The starting design was a 119-residue nanobody (VHH) that the predictions could not place with confidence on its target, caspase recruitment domain family member 18. Every structure here was computed, and every verdict on binding came from a predicted interface rather than a measurement.

Target sequence: MADKTLRKKRNLFIHSVGEGTINALLDDLLEDGVISQEEMYKVRYENSTVMDKARVLIDFVIGKGPRASQKFIKHLCEEDPELAWKLCLHL

Starting nanobody: QVQLVESGGGLVQAGGSLRLSCAASGSIANVFLTGWYRQAPGKQRELVATISRKGNIFYADSVKGRFTISRDNAKNTVYLQMNSLKPEDTAVYYCRHDSYDDEGFYDYWGQGTQVTVSS

Predicted complex (target, then binder):
Amino acid sequence: MADKTLRKKRNLFIHSVGEGTINALLDDLLEDGVISQEEMYKVRYENSTVMDKARVLIDFVIGKGPRASQKFIKHLCEEDPELAWKLCLHL
Amino acid sequence: QVQLVESGGGLVQAGGSLRLSCAASGSIANVFLTGWYRQAPGKQRELVATISRKGNIFYADSVKGRFTISRDNAKNTVYLQMNSLKPEDTAVYYCRHDSYDDEGFYDYWGQGTQVTVSS
């Protein structure tokens, strides 16, 4: 299930993702209704480091379950295929 | 049952070029990523290049600067232009589409096309 997959890749995502990809994912996930405006605000504005933003974001998505995690993986593949490949998320 | 069909493989001398094509036998909804993979005898399949629905592209380090992935939306065809070929590029090359629906993710693979680069 997609949320279990993200749990396995959590640490590598946090240490590998760039801020540009985080911002693109936030916009995509907000549009899909996966995250709320408040959650998007927390990730974007209430966390000062890229790693902290990544941590909060992936944990929000994992906590929302398999359907939300599936949408996250799709958006990551679309926005940053290099990172998606590194994480083995489309195998 | 939709299948991907690769074409354009063959035998070429080192330094030469080939252009691979990937077409689908039918319609695949919601394709969000297309990629080229390769597998040499006795080795694991490896990613060569991907192109996303949004046009974002990734290349493996071993092919950067020599290979170009592109898509022709009017023909529903994805290409891999392979320049400056080396013997180590010898492999079967596979096309893959990733799609989704409300139930999950799906992958579609071609049968592969042989690329042989002689020294």
């Amino acid at each position: 299930m997609a949320d279990k997959t993200l749990r396995k890749k959590r640490n590598l995502f946090i240490h590998s993702v760039g801020e540009g990809t985080i911002n693109a994912l936030l916009d995509d996930l907000l549009e899909d209704g996966v995250i709320s405006q408040e959650e998007m605000y927390k990730v974007r504005y209430e966390n000062s480091t890229v790693m902290d933003k990544a941590r909060v974001l992936i944990d929000f998505v994992i906590g929302k379950g398999p359907r939300a995690s599936q949408k996250f993986i799709k958006h990551l593949c679309e926005e940053d295929p290099e990172l998606a490949w590194k994480l083995c998320l489309h195998l | 049952q939709v299948q991907l069909v690769e074409s354009g493989g063959g035998l070429v001398q080192a330094g030469g070029s080939l252009r691979l094509s990937c077409a689908a036998s039918g319609s695949i909804a919601n394709v969000f990523l297309t990629g080229w993979y390769r597998q040499a005898p006795g080795k694991q399949r490896e990613l060569v290049a991907t192109i996303s629905r949004k046009g974002n592209i990734f290349y493996a380090d071993s092919v950067k600067g020599r290979f170009t992935i592109s898509r022709d939306n009017a023909k529903n065809t994805v290409y891999l232009q392979m320049n400056s070929l080396k013997p180590e590029d010898t492999a079967v090359y596979y096309c893959r589409h990733d799609s989704y629906d409300d139930e999950g993710f799906y992958d579609y693979w071609g049968q592969g096309t042989q690329v042989t680069v002689s020294s």

Numbering runs sequentially along each chain and follows no antibody scheme. Each mutant carried substitutions in the binder and was made from the baseline, the best design up to that point.

## Mutant 1: K54→E

Carrying K54→E, the binder formed a weaker predicted interaction with the target than the baseline did. The substitution reversed a charge in CDR2, but neither design settled into a reliable pose, so the decline could not be traced to a contact.

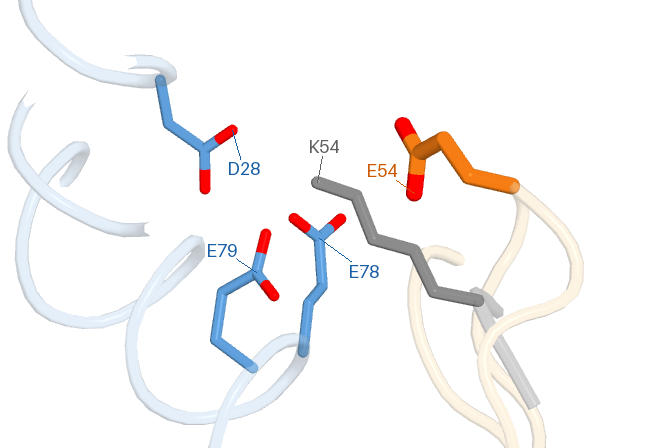
K54→E beside target D28, E78 and E79, with the old side chain gray, the new one orange and target residues blue. In every panel, a dashed line is a polar contact in that particular model; the description keeps to bonds found in a majority of the models.

## Mutant 2: D102→Y

When D102→Y was introduced, predicted binding weakened. A small acidic side chain in CDR3 became a large aromatic one. With the binder's placement uncertain before and after, the effects of charge and size could not be told apart.

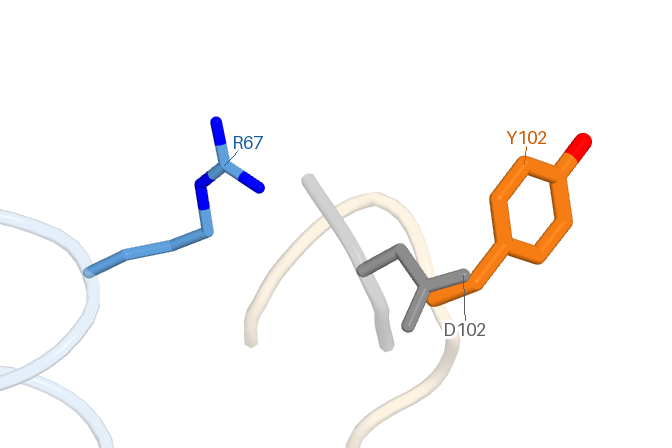
D102→Y, shown with target R67.

## Mutant 3: F32→Q

The next change was F32→Q, and the computed outcome for binding was a decline. CDR1 exchanged an aromatic ring for a polar amide. Losing hydrophobic surface may have mattered, though there was no dependable pose to check this against.

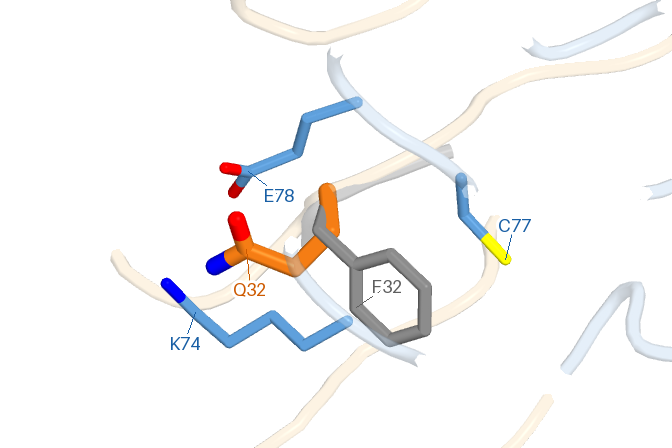
F32→Q, shown with target K74, C77 and E78.

## Mutant 4: L33→A

L33→A weakened predicted affinity for the target. It cut a CDR1 leucine back to a methyl group, leaving less side chain available for packing. The complex again remained too uncertain to supply an explanation, and the starting design stayed the baseline.

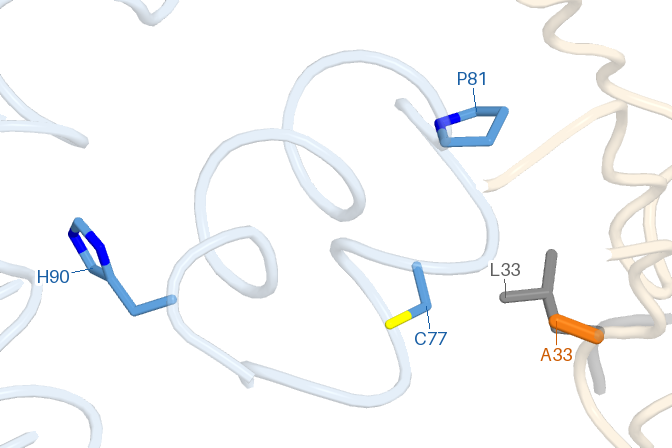
L33→A, shown with target C77, P81 and H90.

## Mutant 5: R53→S

R53→S was predicted to bind far more tightly than the baseline. The binder now took a defined pose, in which S53 of CDR2 hydrogen-bonded to E78 on a target helix. A short hydroxyl side chain plausibly let the loop settle against that glutamate in this sequence background, although the comparison did not show that arginine could never fit. The substitution was carried forward.

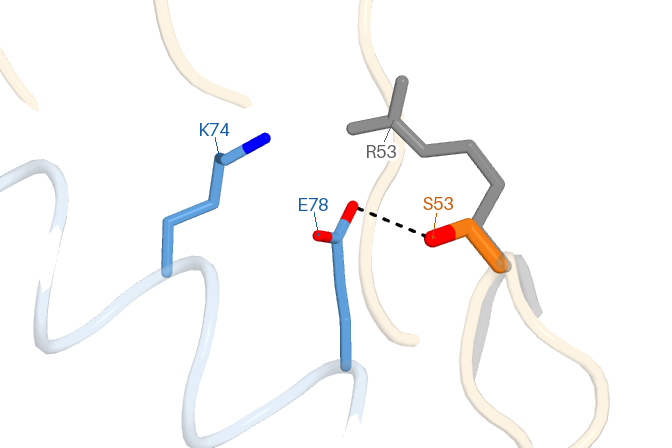
R53→S, shown with target K74 and E78.

## Mutant 6: S53→Q + K54→R + G104→A

Relative to the baseline, S53→Q + K54→R + G104→A made a far poorer predicted binder. Q53 lost the hydrogen bond to target E78. K54 had formed salt bridges with target D28 and E79 and lain against E78 and E79, whereas R54 kept only the bridge to D28. In CDR3, the backbone hydrogen bond from G104 to target Q70 dwindled to a glancing contact.

Binder S52 and N56 also lost their bonds to the target's E78 backbone. This suggested a displaced CDR2, though no single substitution could be blamed.

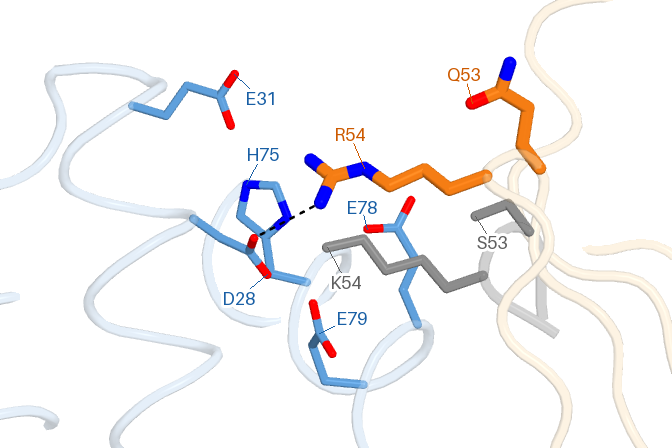
K54→R and S53→Q, shown with target D28, E31, H75, E78 and E79.

## Mutant 7: F32→Y

With F32→Y, the modelled interaction was weaker than the baseline's. F32 had rested against target K74, C77, E78 and L91, and tyrosine kept all but L91. Among other shifts, binder D102 lost its salt bridge to target R67, and binder F105 left target I73 and L91 while gaining K71. The added hydroxyl may have nudged CDR3 out of position.

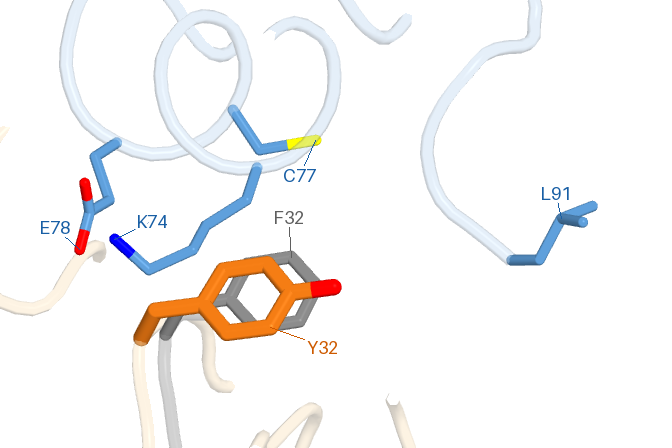
F32→Y, shown with target K74, C77, E78 and L91.

## Mutant 8: F32→E + I57→V + D102→Q

Once F32→E + I57→V + D102→Q was introduced, predicted binding weakened sharply, and the pose became uncertain. A carboxylate replaced the ring that had lain against target E78, inviting repulsion. Glutamine removed the charge that had paired D102 with target R67, while I57 had only grazed target P81. The charge changes seemed the likelier causes, but neither was isolated.

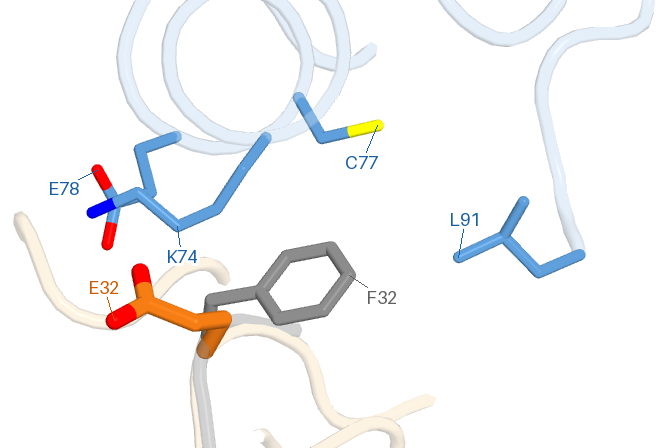
F32→E laid onto the earlier design's pose, with target K74, C77, E78 and L91.

## Mutant 9: F58→Y

The binder received F58→Y, and the result was a large decline in predicted binding. Both rings at this CDR2 position sat against target P81, E82 and W85, so the contacts did not explain the loss. One possibility was that a hydroxyl is costly to bury beside proline and tryptophan.

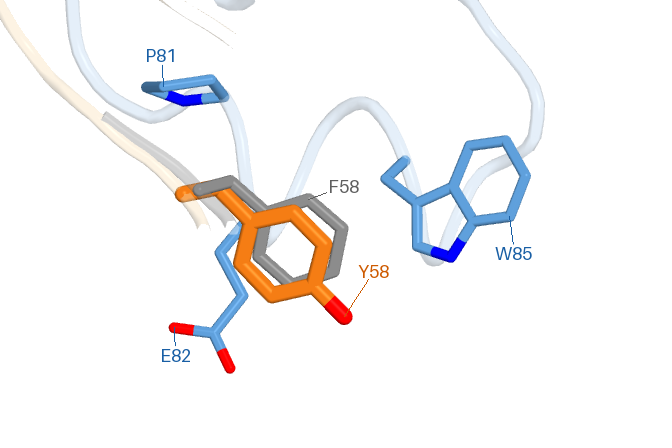
F58→Y, shown with target P81, E82 and W85.

## Mutant 10: F105→S

F105→S greatly reduced computed affinity. The CDR3 phenylalanine had spread across target Q70, I73, K74 and L91, and with serine the binder could no longer be placed reliably. The ring probably served as a hydrophobic anchor on this helix, a role that a small polar group could not fill.

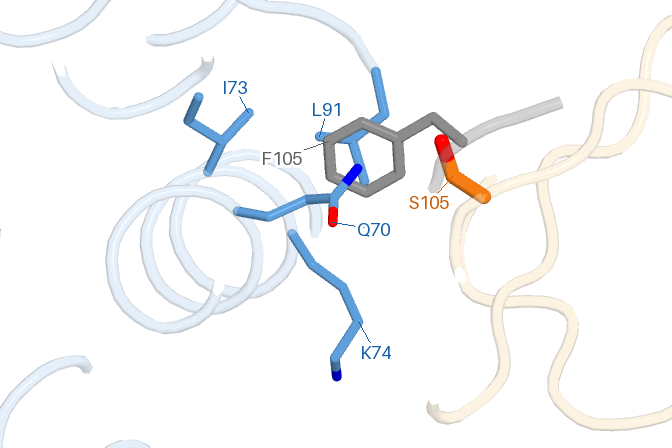
F105→S, shown with target Q70, I73, K74 and L91.

## Mutant 11: K54→N

K54→N came out far looser than the baseline in the prediction. The short, neutral asparagine made no lasting contact, giving up the salt bridges to target D28 and E79. Neighboring binder residues S52 and S53 also lost their hydrogen bonds to target E78. Lysine's charge and reach appeared to hold CDR2 against this acidic patch.

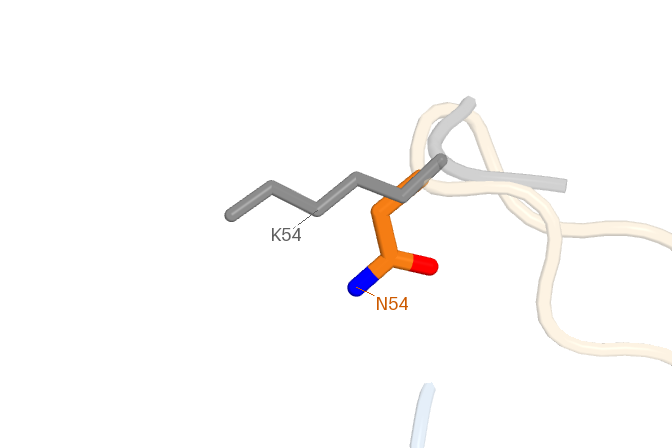
K54→N with the old binder laid onto the new pose, where no target residue was near enough to draw.

## Mutant 12: V31→T + S53→R + E103→S

Compared with the baseline, V31→T + S53→R + E103→S gave a roughly equivalent predicted binder and was not kept. Binder positions 31 and 103 had no stable target contact before or after. R53 only brushed target E78, but binder Y100 gained a hydrogen bond to target Q70 and packing against Q70 and K71.

The original arginine was therefore tolerated in this company. The other substitutions may have compensated indirectly, perhaps by changing how the loops sat.

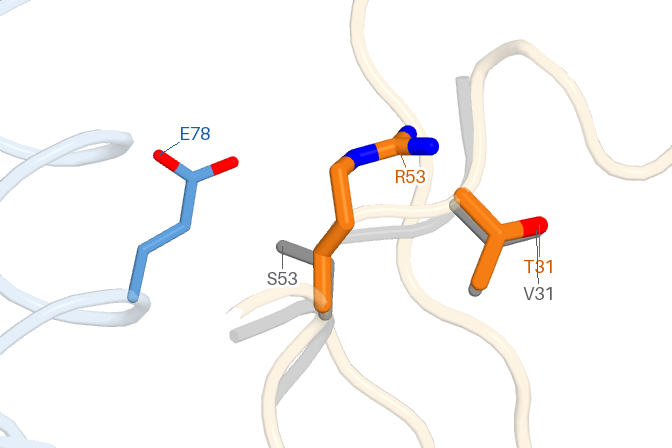
S53→R and V31→T, shown with target E78.

## Mutant 13: L33→F + S53→V + I57→Y

Carrying L33→F + S53→V + I57→Y, the binder had a much weaker predicted interaction and lost its defined pose. L33 had lightly touched target C77, P81 and H90, and I57 had skimmed P81. Both became bulkier, while valine removed the hydroxyl that had bonded to target E78. Crowding, the lost bond or both could have been responsible.

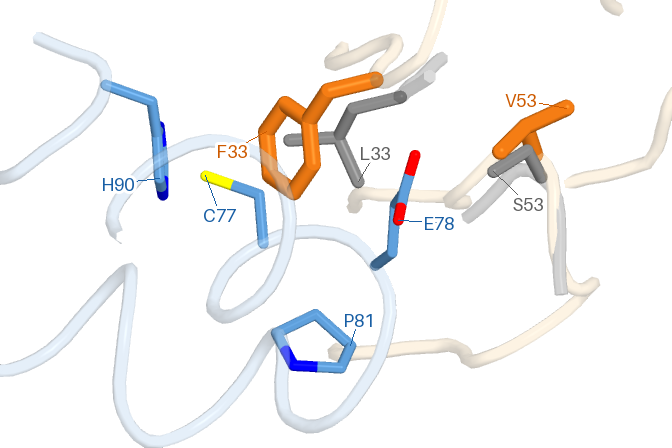
L33→F and S53→V, shown with target C77, E78, P81 and H90.

## Mutant 14: S53→Y

When S53→Y was introduced, modelled binding fell steeply. Despite its hydroxyl, tyrosine did not take over the bond to target E78 or find another steady partner. Binder S52 lost its bond to the E78 backbone, and binder K54 its salt bridge to target D28. New packing against target P81 and W85 did not compensate, and the rigid ring had probably shifted CDR2.

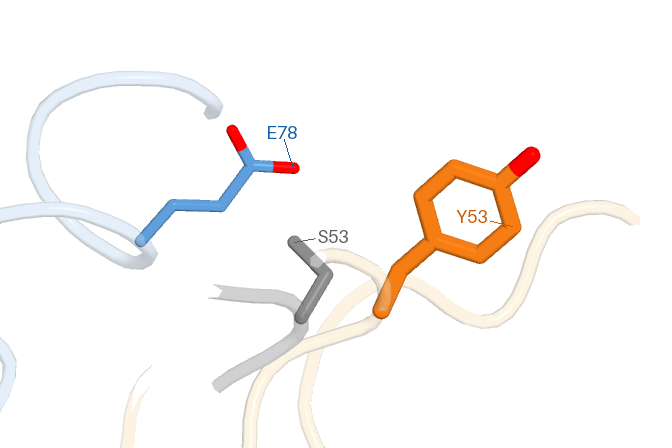
S53→Y, shown with target E78.

## Mutant 15: Y100→L

The change Y100→L brought an improvement in predicted binding. In CDR3, tyrosine had leaned only on target K74, whereas leucine lay against Q70, K71 and K74. Binder D101 gained a backbone hydrogen bond to target R67 and binder L33 closed onto target C77, although binder F105 lost touch with K74.

A branched aliphatic group seemed to fit well among the hydrocarbon stems of these polar target side chains. This mutant became the baseline.

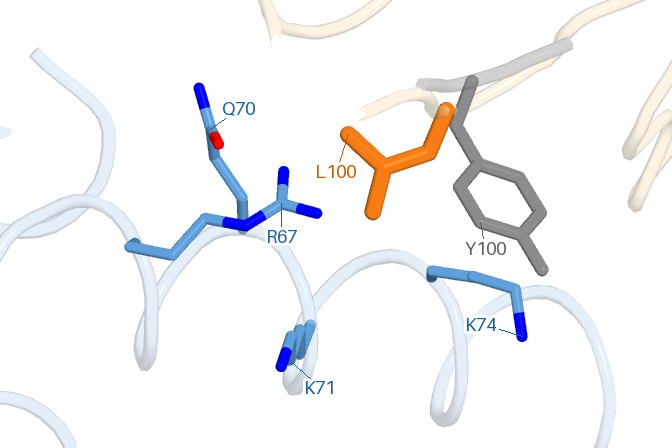
Y100→L, shown with target R67, Q70, K71 and K74.

## Mutant 16: L33→F

L33→F, now on its own, markedly weakened predicted affinity. Leucine had fitted against target C77 and H90, while phenylalanine retained only H90. Taken with the earlier alanine result, this suggested a site suited to a medium-sized aliphatic side chain.

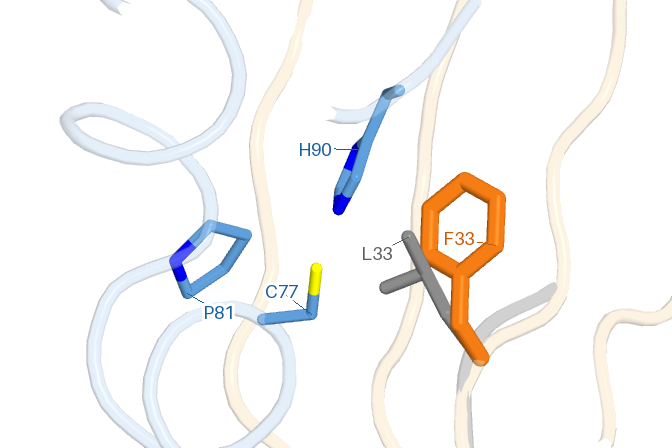
L33→F, shown with target C77, P81 and H90.

## Mutant 17: F32→Y + T50→L + Y106→H

F32→Y + T50→L + Y106→H was computed to bind more tightly than the baseline, and all three substitutions were carried forward. Y32 kept the packing against target K74, C77 and E78. In CDR2, L50 settled onto target P81, which threonine had scarcely reached, and framework residue Y37 gained contact with target W85. Binder position 106 had no steady partner in either design.

Better hydrophobic coverage of the proline was a plausible reason, especially as F32→Y alone had hurt an earlier baseline. T50→L was never tested separately, however, so the gain belonged to the combination.

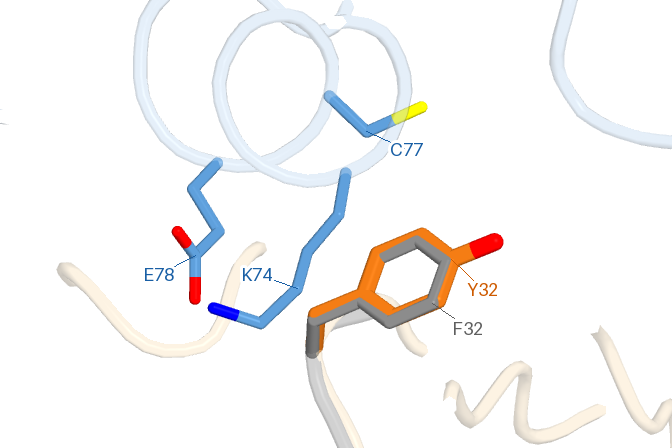
F32→Y, shown with target K74, C77 and E78.

## Mutant 18: D98→G

Relative to the baseline, D98→G made an about equally good predicted binder and was not retained. The CDR3 aspartate had only a marginal contact with target H90. Glycine dropped it, while binder R96 gained packing against target L91. The acidic side chain apparently contributed little.

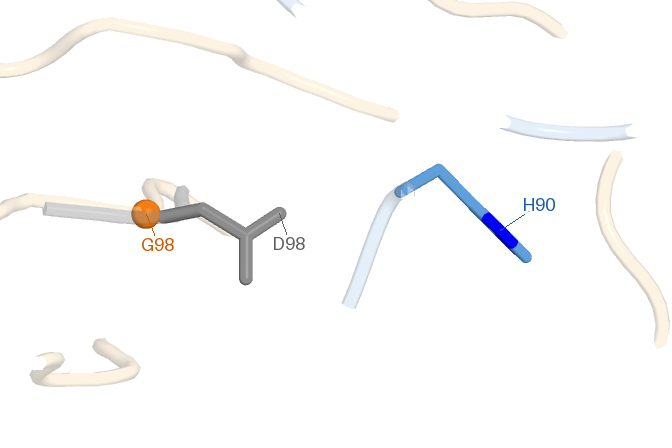
D98→G, shown with target H90.

## Mutant 19: Y32→V + D98→S + D101→P

With Y32→V + D98→S + D101→P, the predicted interaction was weaker than the baseline's. V32 still met target K74, C77 and E78, and S98 had no stable contact. The backbone hydrogen bond at binder position 101 moved from target R67 to Q70. Binder L100 traded target Q70 and K71 for I73, and binder F58 lost target P81. Proline may have reshaped CDR3, or valine may have covered its site less fully, but the effects could not be separated.

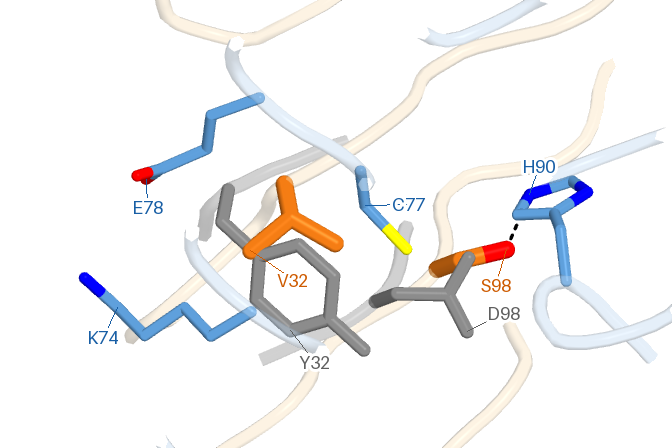
Y32→V and D98→S, shown with target K74, C77, E78 and H90.

## The best design and the target's preferences

The best design was mutant 17, which differed from the start by F32→Y + T50→L + R53→S + Y100→L + Y106→H. It had a confidently modelled interface and far better predicted binding than the starting nanobody.

Final sequence: QVQLVESGGGLVQAGGSLRLSCAASGSIANVYLTGWYRQAPGKQRELVALISSKGNIFYADSVKGRFTISRDNAKNTVYLQMNSLKPEDTAVYYCRHDSLDDEGFHDYWGQGTQVTVSS

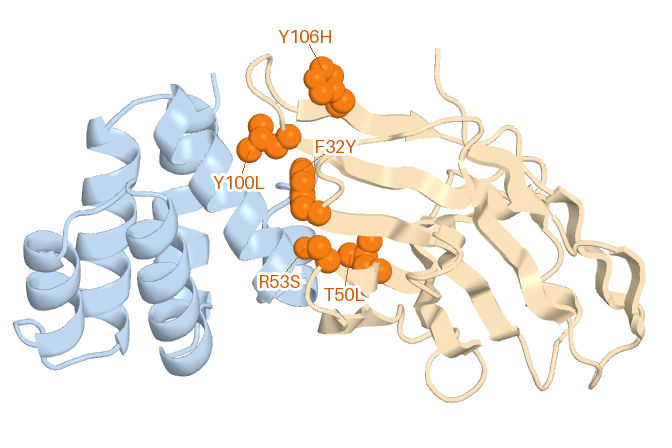
The whole final complex, with the target pale blue, the binder pale orange and the side chains that differ from the start as orange spheres.

At the target's acidic patch of D28, E78 and E79, the predictions favored a polar CDR2, with K54 supplying salt bridges and S52, S53 and N56 supplying hydrogen bonds. Along the target helix from R67 to K74, they favored hydrophobic packing from binder L100 and F105, with an acidic D102 facing R67.

In CDR1, the preferred designs had an aromatic ring at position 32 against target K74, C77 and E78, and leucine at 33 against C77 and H90. Target P81 and W85 took a largely hydrophobic cover from binder L50 and F58 and framework Y37 and L47.

The predictions argued against removing the positive charge at binder position 54 or the ring at 105, shrinking or enlarging L33, and placing tyrosine at 53 or 58. Tyrosine at 32 and arginine at 53 fared differently depending on the accompanying substitutions, so neither was a safe choice on its own.